# Antibody Fv design against a Timema Ig-like domain-containing protein

The target is an Ig-like domain-containing protein from Timema: MTLYLSTVSPGGSWQGISPMKGPNKGQGRGGTPTPPSTPSSLGCLPRKPPTFITPLRDIAVVSGQTARFECIVQAEPPPNVLWSKNGRIIENCQDYQIQYRNGVCRLTIPQAFPEDAGNYTCTATNMLGTIGSSGTLQVPGERRSVRKP

The starting Fv, numbered sequentially along each chain: VH: DVQLQESGPSLVKPSQTLSLTCSVTGDSVRSYAWSWIRKFPGNRLEYMGYVYKSGRKIYNPSLKSRISITRDTSKNQYYLDLNSVTTEDTATYYCANLDEDYWGQGTLVTVSA VL: DIVLTQSPATLSVTPGNSVSLSCRASQSILIFLHWYQQKSHESPRLLIKAASTRESGIPSRFSGSGSGTDFTLSINSVETEDFGMYFCQQEITRPPTFGGGTKLEIK

Folding the sequences together gives this model.
């Protein structure tokens, strides 16, 4: 099976995709502002490429119900995170709610329909590497196009 | 099976508004995101804009405030309006769903005095 | 904006021979590059998505490879029905952008 980014195993077998560099100025740099009053030189963390502590799992939900994917990634600096369905990038919106906090990567589909079924991938990137994790969503039941508002 | 069909004028004068309709059959415009793409003379393709199933819109910044994409779920249609056209807007216009690889046949629009 | 550069612009080939088409991105797009074919008087058709995944119904003579900035579409044993335009498209940023195309023509 060819998973888009998940053809690279979590845990460091991801070789051959270059980190973002040089011409990609401003991308993948800088995290959120640090809280005030914490000395930045204390607790400097060694850099590491992204790895998944908890990968995505396959899920199934009944049509019209909430579908939620979650994975946990470790990276230093904190990664940029990107979600895709069947190789196509998902943008954060009311239908595809994307959240990242403290290594927890979450995609919430508040009302999933059979049209939303497919293979979903969470991709984490920092300057040291890129890694992906995939899970399948199944949605038995009525399609949205049949359901009247 | 899903089909898309563009309709609208084939000739528009400069400074006018180009208005096109995409009629969708076989599925609902509510179920997917729908886009407009144009192909210029010389075979260059340009993604114009996108309407999400939620109704949210994303436009190519190069078209700025000239572009509007709307939909009518009761007619199962979506629309392109491109204001203040010039001869540089002469192109074949496609309605499409890139995620599912649905494309209309394309309609050539010439902008000429 | 991410610029995709396709080469060569035109590729003349005798049916039965194999060819490779190049697409280079101005910055990393990971694997989010798609390949389209457009024959004369037809709409574009998706061949390969996400660099290497062949779309359903696409003949096995088409294959894609690459990641980051350098991508290749390969056509083994070109058939007469394969002549036309080939475009690459990135979607890591919105709006998606297309390459300038490669025309595949009979020698």
């Amino acid at each position: 099976m060819t998973l888009y980014l998940s053809t690279v195993s979590p845990g460091g077998s991801w070789q051959g995709i270059s980190p973002m560099k040089g011409p990609n100025k401003g991308q993948g740099r800088g995290g959120t502002p640090t809280p005030p009053s914490t000395p930045s030189s204390l607790g400097c963390l060694p850099r590491k490429p992204p790895t998944f502590i908890t990968p995505l799992r396959d899920i199934a939900v009944v049509s019209g119900q909430t579908a939620r994917f979650e994975c946990i990634v470790q990276a230093e600096p904190p990664p940029n995170v990107l979600w895709s369905k069947n190789g196509r990038i998902i943008e954060n919106c009311q239908d595809y709610q994307i959240q990242y906090r403290n290594g927890v990567c979450r995609l919430t589909i508040p009302q999933a329909f059979p049209e939303d079924a497919g293979n979903y991938t969470c991709t984490a990137t920092n300057m040291l590497g890129t890694i992906g994790s995939s899970g399948t969503l199944q949605v038995p039941g009525e399609r949205r196009s049949v359901r009247k508002p | 099976d899903v089909q898309l069909q563009e309709s609208g004028p084939s000739l528009v004068k400069p400074s006018q508004t180009l208005s096109l309709t995409c009629s969708v059959t076989g599925d609902s415009v509510r179920s997917y995101a729908w886009s407009w793409i144009r192909k210029f003379p010389g075979n260059r393709l340009e993604y114009m804009g996108y309407v999400y199933k939620s109704g949210r819109k994303i436009y190519n910044p190069s078209l700025k405030s000239r572009i509007s994409i709307t939909r009518d779920t009761s007619k199962n249609q979506y629309y392109l309006d491109l204001n203040s056209v010039t001869t540089e807007d002469t192109a074949t216009y496609y309605c499409a769903n890139l995620d599912e690889d649905y494309w209309g046949q394309g309609t050539l629009v010439t902008v000429s005095a | 904006d991410i610029v995709l550069t396709q080469s060569p612009a035109t590729l003349s080939v005798t049916p039965g021979n194999s060819v490779s088409l190049s697409c280079r991105a101005s910055q990393s797009i990971l694997i989010f590059l798609h390949w389209y074919q457009q024959k004369s008087h037809e709409s574009p058709r998706l061949l390969i998505k996400a660099a290497s995944t062949r779309e359903s119904g696409i003949p096995s003579r088409f294959s894609g490879s690459g990641s980051g900035t350098d991508f290749t579409l390969s056509i083994n044993s070109v058939e007469t029905e394969d002549f036309g335009m080939y475009f690459c498209q990135q979607e890591i940023t919105r709006p998606p952008t297309f390459g300038g195309g490669t025309k595949l023509e009979i020698k």

All structures and binding outcomes here are computed, not measured.

## The VL contact face and CDR-H2

Round 1. With VL K49H, predicted binding weakens. Histidine keeps the lysine's hydrogen bond to the backbone of target Asn86, but the Fv shifts, and VL Glu91 and VH Asp27 lose their hold on target Ile89 and Ser145, respectively. The cost may therefore be indirect.

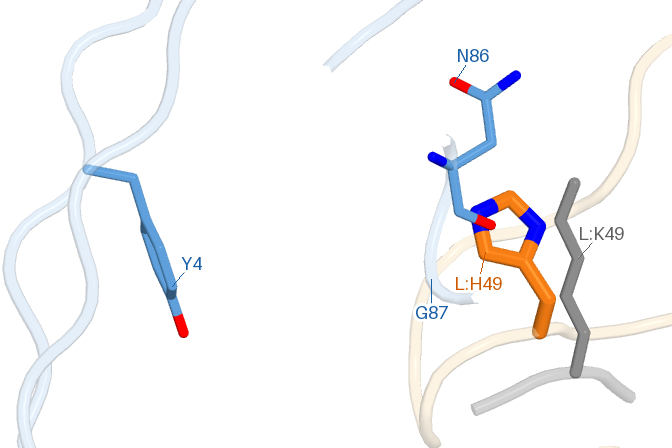
VL K49H near target Asn86 and Gly87, with the old side chain gray, the new one orange and target residues blue. Here and below, any dashes link polar atoms that lie close in one sampled model; a bond that most other predictions lack is treated as absent in the text.

Round 2. In the presence of VH Y52G, modelled binding appears essentially unaffected. The tyrosine's packing and hydrogen bond with target Glu91 disappear, suggesting they add little in this setting. The starting design remains the parent.

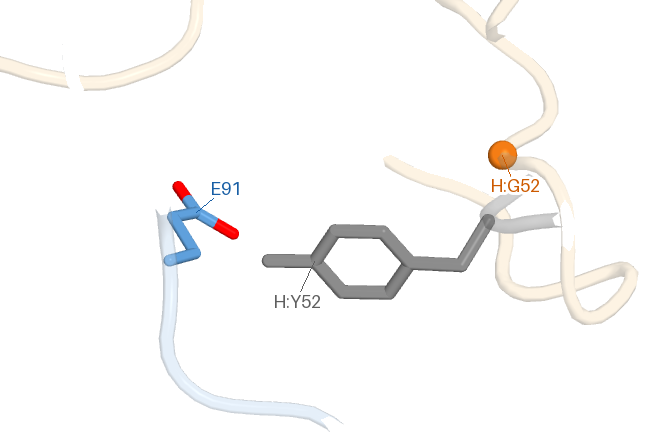
VH Y52G beside target Glu91.

Round 3. The VL A50N/T53L variant's predicted grip is looser than the parent's. Asparagine rests against target Gly87, which alanine only grazes, while VL position 53 makes no lasting contact either way. The contacts do not explain the decline.

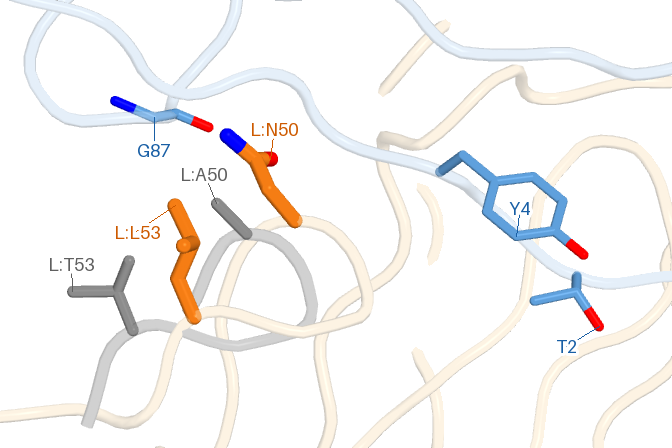
VL A50N/T53L with target Thr2, Tyr4 and Gly87.

Round 4. In simulations, the VL F32L/S52E variant is predicted to bind far less favorably than the parent, and no reliable pose emerges. In the parent, VL Phe32 lies against target Ser84 and Ile89, whereas VL Ser52 has no steady partner. Losing the broad ring is a plausible cause, though the added charge may contribute.

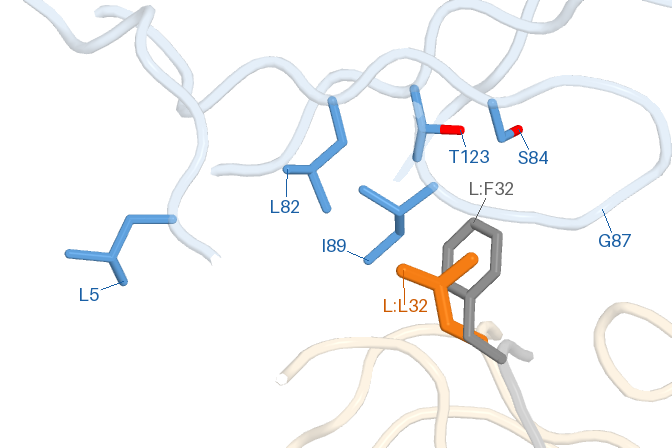
VL F32L with target Leu82, Ser84 and Ile89.

Round 5. VL F32L/K49Y is predicted to be detrimental to binding. Leucine meets target Gly87 instead of Ser84 and Ile89, and tyrosine leans on target Asn86 without the lysine's backbone hydrogen bond. VL Ile92 also leaves target Ile89. Poorer cover of that hydrophobic side chain may matter, but neither mutation is tested alone.

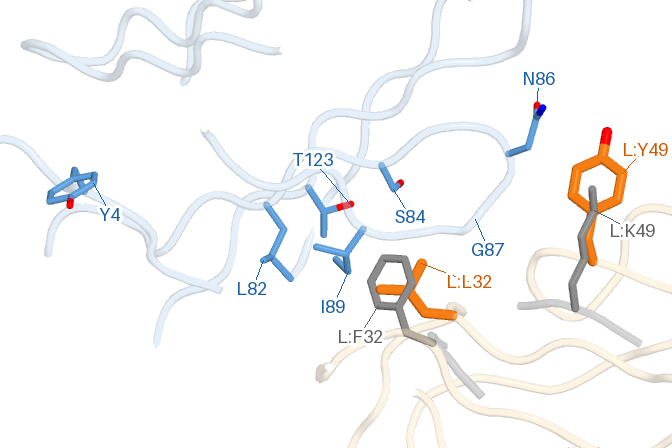
VL F32L/K49Y with target Ser84, Asn86, Gly87 and Ile89.

Round 6. With VL A50G/I92D, predicted binding weakens sharply, and the Fv cannot be placed with confidence. The parent's VL Ile92 sits against target Leu82 and Ile89, a nonpolar patch that probably suits a carboxylate poorly. Glycine also removes the methyl group near target Gly87 and may loosen CDR-L2.

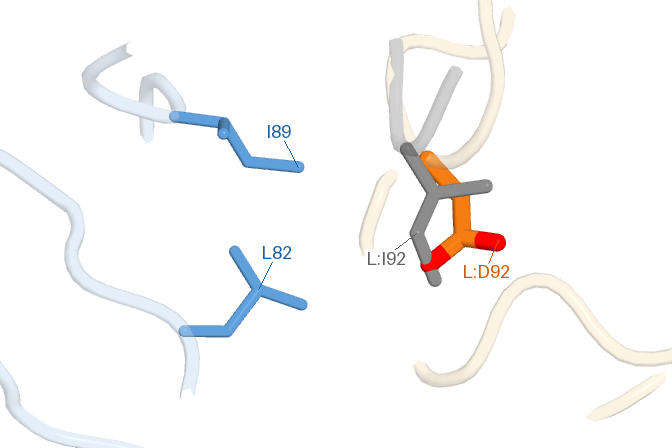
VL I92D, overlaid on the parent's pose, with target Leu82 and Ile89.

## CDR-H1, CDR-H2 and CDR-L3

Round 7. In the presence of VH S31Y/R56Y, modelled binding appears enhanced, and this variant replaces the starting design as parent. Where serine hydrogen-bonds to target Glu115, VH Tyr31 packs against target Glu115 and Arg144 and hydrogen-bonds to the latter. VH Tyr56 trades a hydrogen bond to the backbone of target Asn92 for contact with Cys93.

Nearby, VH Ser54 gains hydrogen bonds to target Gln94 and Asp95, and VH Lys53 escapes the like charge of target Arg144. Broader packing and less repulsion could both help, and the credit belongs to the pair.

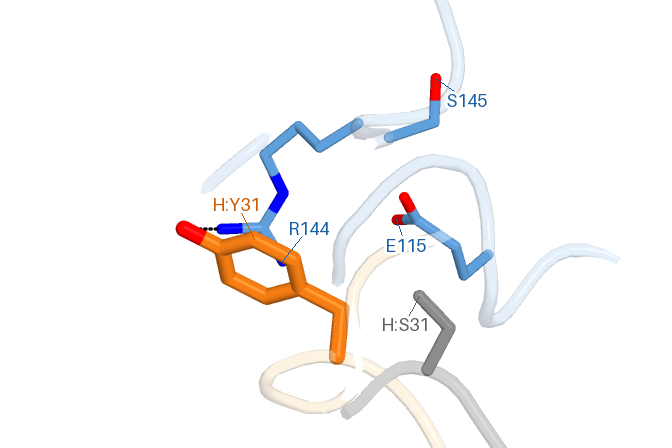
VH S31Y with target Glu115, Arg144 and Ser145.

Round 8. The VH Y32Q/VL E91D variant's computed grip is tighter than before, and both mutations join the parent. Glutamine stays against target Glu115 but gives up the tyrosine's hydrogen bond to target Arg143. Aspartate preserves the salt bridge to target Arg88 and the hydrogen bond to the Ile89 backbone. The shorter acid may fit better, though the shifted pose also brings VH Lys53 onto target Phe113 and VH Tyr56 onto target Gln94.

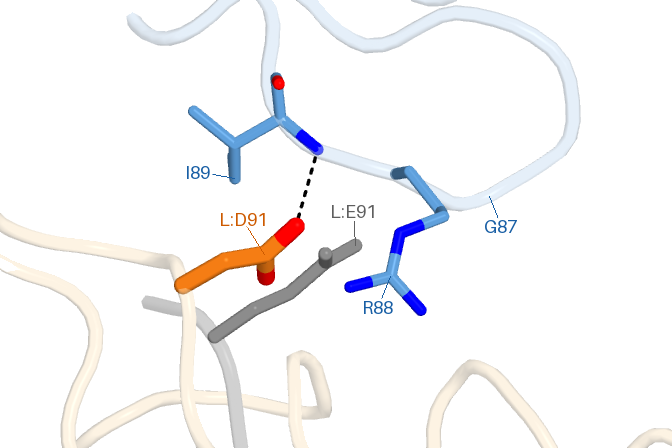
VL E91D with target Gly87, Arg88 and Ile89.

Round 9. In simulations, the VL D91M variant is predicted to bind less favorably than the parent. Methionine only brushes target Arg88 and Ile89, forfeiting both the salt bridge and the backbone hydrogen bond. As a single mutation, it is good evidence that this site prefers an acid.

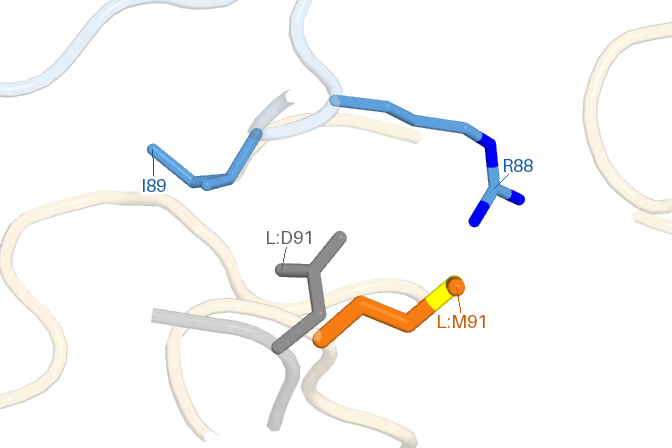
VL D91M beside target Arg88 and Ile89.

Round 10. VH Y31R/VL D91V is predicted to be strongly detrimental. Arginine forms a salt bridge with target Glu115 but drops the tyrosine's contacts with target Arg144, which it may repel. Valine has no charge to pair with target Arg88. The new salt bridge apparently cannot offset these losses.

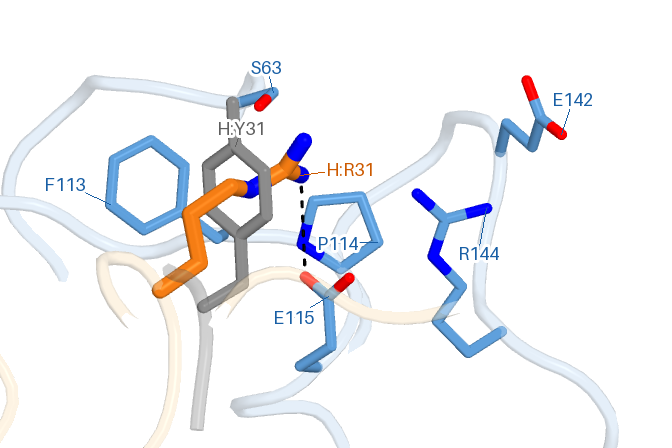
VH Y31R with target Phe113, Glu115 and Arg144.

Round 11. With VH Y31W, computed binding weakens. Tryptophan covers the same target residues as tyrosine, Phe113, Glu115 and Arg144, but makes no hydrogen bond to Arg144. Aromatic surface alone seems insufficient, and tyrosine's hydroxyl or smaller ring may be the difference.

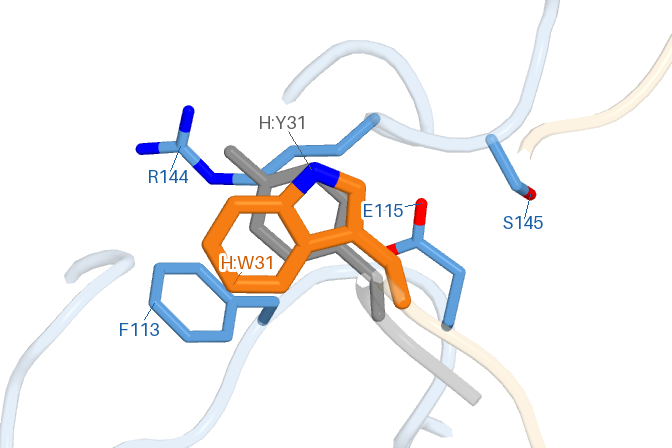
VH Y31W with target Phe113, Glu115 and Arg144.

Round 12. In the presence of VH Y31K/Y52D, predicted binding appears greatly diminished, with no trustworthy pose. Lysine replaces the ring beside target Arg144, and aspartate replaces one that now rests on target Cys93, Asp95 and Tyr96. Each would approach a like charge, so repulsion at either site is a reasonable inference.

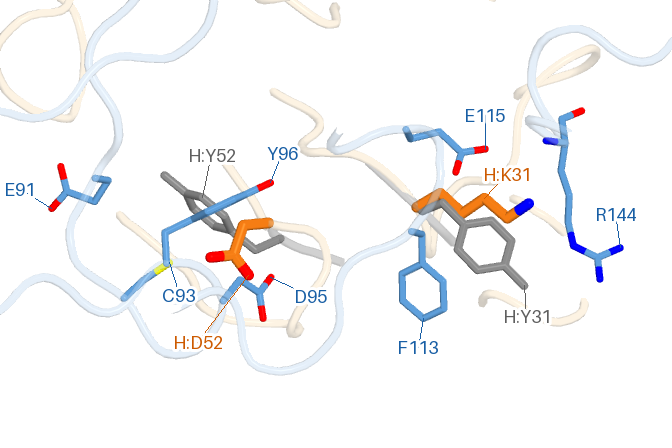
VH Y31K/Y52D, overlaid on the parent's pose, with target Asp95, Tyr96, Glu115 and Arg144.

## The VH loops, CDR-L1 and CDR-L3

Round 13. The VH Y56R/L98F variant's modelled grip is looser than the parent's. The restored arginine skims target Asn92 and Cys93, losing the tyrosine's packing on Cys93 and Gln94, and VH Ser54 loses a hydrogen bond to target Asp95. Phenylalanine, like leucine, hardly reaches target Arg88. This points toward CDR-H2 as the cause without isolating it.

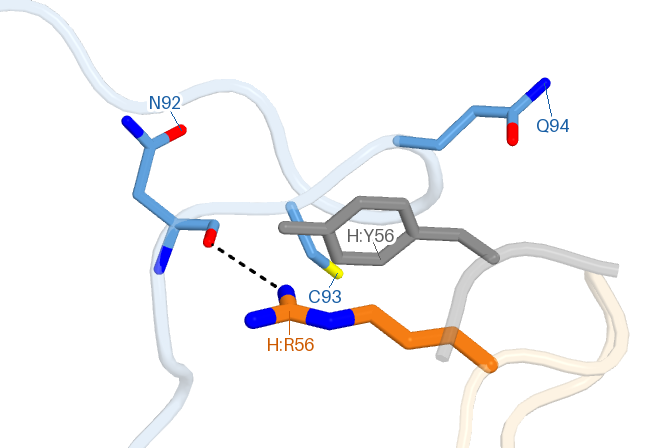
VH Y56R with target Asn92, Cys93 and Gln94.

Round 14. In simulations, the VH S28T variant is predicted to bind about as favorably as the parent and is not kept. Serine only grazes target Ser145, while threonine hydrogen-bonds to it and packs against target Arg144. These extra contacts bring no clear benefit, perhaps because they merely replace interactions with water.

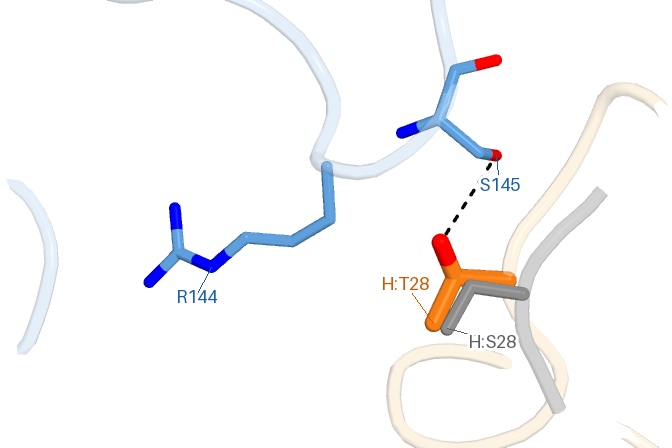
VH S28T beside target Arg144 and Ser145.

Round 15. Applied to the parent, VL H34N/R94H is predicted to be highly detrimental. Asparagine largely withdraws from target Arg88, which also loses its bonds to VL Gln89 and VL Asp91. At VL position 94, the mostly neutral histidine offers target Glu91 a hydrogen bond in place of a salt bridge. Disrupting both charge pairs probably explains the size of the drop.

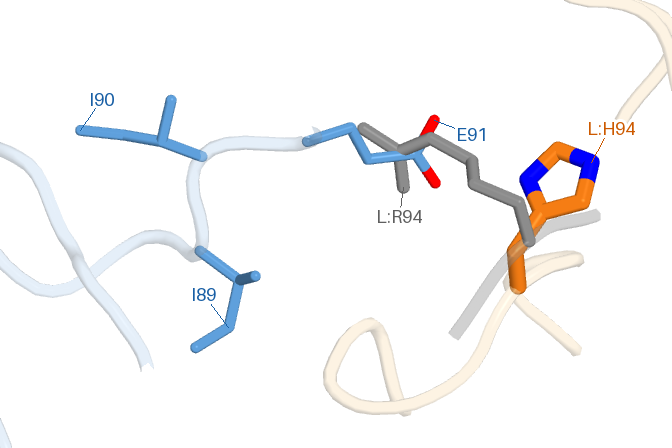
VL R94H with target Ile89, Ile90 and Glu91.

Round 16. With VH Q32S, predicted binding holds roughly steady, and the parent is unchanged. The shorter serine no longer reaches target Glu115, so the glutamine's packing there seems dispensable.

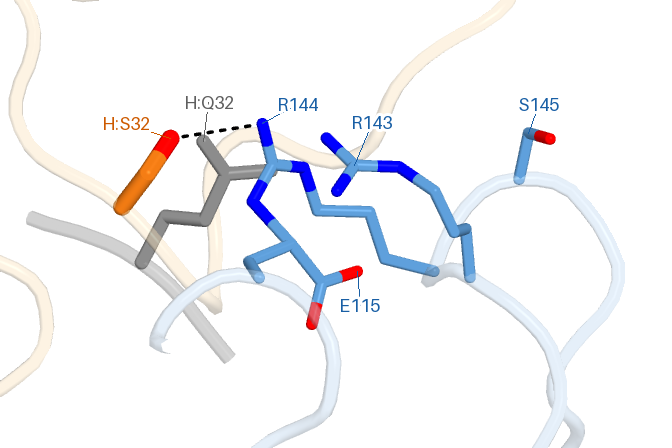
VH Q32S with target Glu115, Arg143 and Arg144.

Round 17. In the presence of VH Y52G, modelled binding appears enhanced, and the mutation is kept. The tyrosine's packing on target Cys93, Asp95 and Tyr96 gives way to a faint contact with Asp95, and VH Lys53 settles against that aspartate. Unimproved variants show this lysine contact too, so the contacts do not explain the gain. Because the same mutation is neutral in round 2, its value seems to depend on the intervening changes, perhaps by letting CDR-H2 relax into the altered pose.

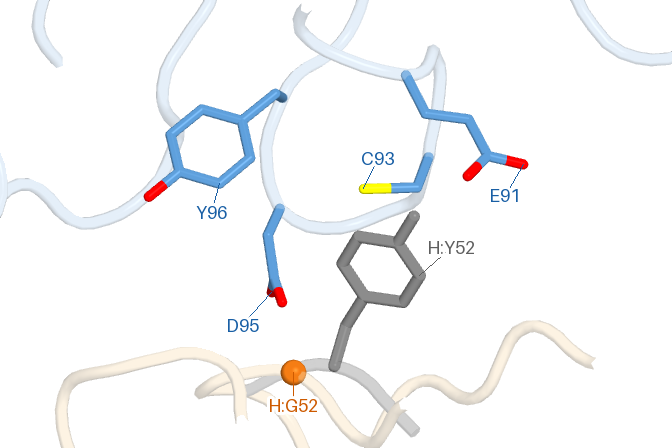
VH Y52G with target Glu91, Cys93, Asp95 and Tyr96.

## The whole interface

The best design carries VH S31Y/Y32Q/Y52G/R56Y and VL E91D. Its interface is confidently modelled, and it is predicted to bind far better than the start.

Its sequence: VH: DVQLQESGPSLVKPSQTLSLTCSVTGDSVRYQAWSWIRKFPGNRLEYMGYVGKSGYKIYNPSLKSRISITRDTSKNQYYLDLNSVTTEDTATYYCANLDEDYWGQGTLVTVSA VL: DIVLTQSPATLSVTPGNSVSLSCRASQSILIFLHWYQQKSHESPRLLIKAASTRESGIPSRFSGSGSGTDFTLSINSVETEDFGMYFCQQDITRPPTFGGGTKLEIK

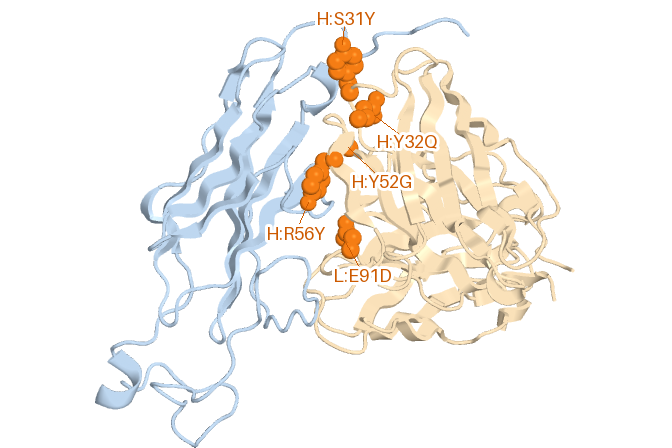
The final complex, with the target pale blue, the binder pale orange and side chains that differ from the start as orange spheres.

On VL, the predictions favor complementary charges: an acid at position 91, here aspartate, for target Arg88, and arginine at position 94 for target Glu91. VL His34, Tyr36 and Gln89 help enclose target Arg88, while VL Lys49 holds the backbone of target Asn86. Bulky nonpolar side chains, VL Phe32 and Ile92, suit target Ile89 and Leu82, although that evidence comes from paired mutations.

On VH, they favor tyrosine at position 31 against target Phe113 and Glu115, and tyrosine at position 56 against target Cys93 and Gln94. The hydrogen bond from VH Tyr31 to target Arg144 is absent from the final model, so ring fit may matter more. VH Lys53 pairs with target Asp116, and VH Ser54 hydrogen-bonds to target Asp95. Glycine is favored at VH position 52 once the other mutations are present, while VH positions 28 and 32 tolerate the small polar replacements tried.

The predictions argue against neutralizing the VL charge pairs, replacing VL Lys49 with a ring, trimming or charging the hydrophobic contacts, and placing charges near like charges on the target.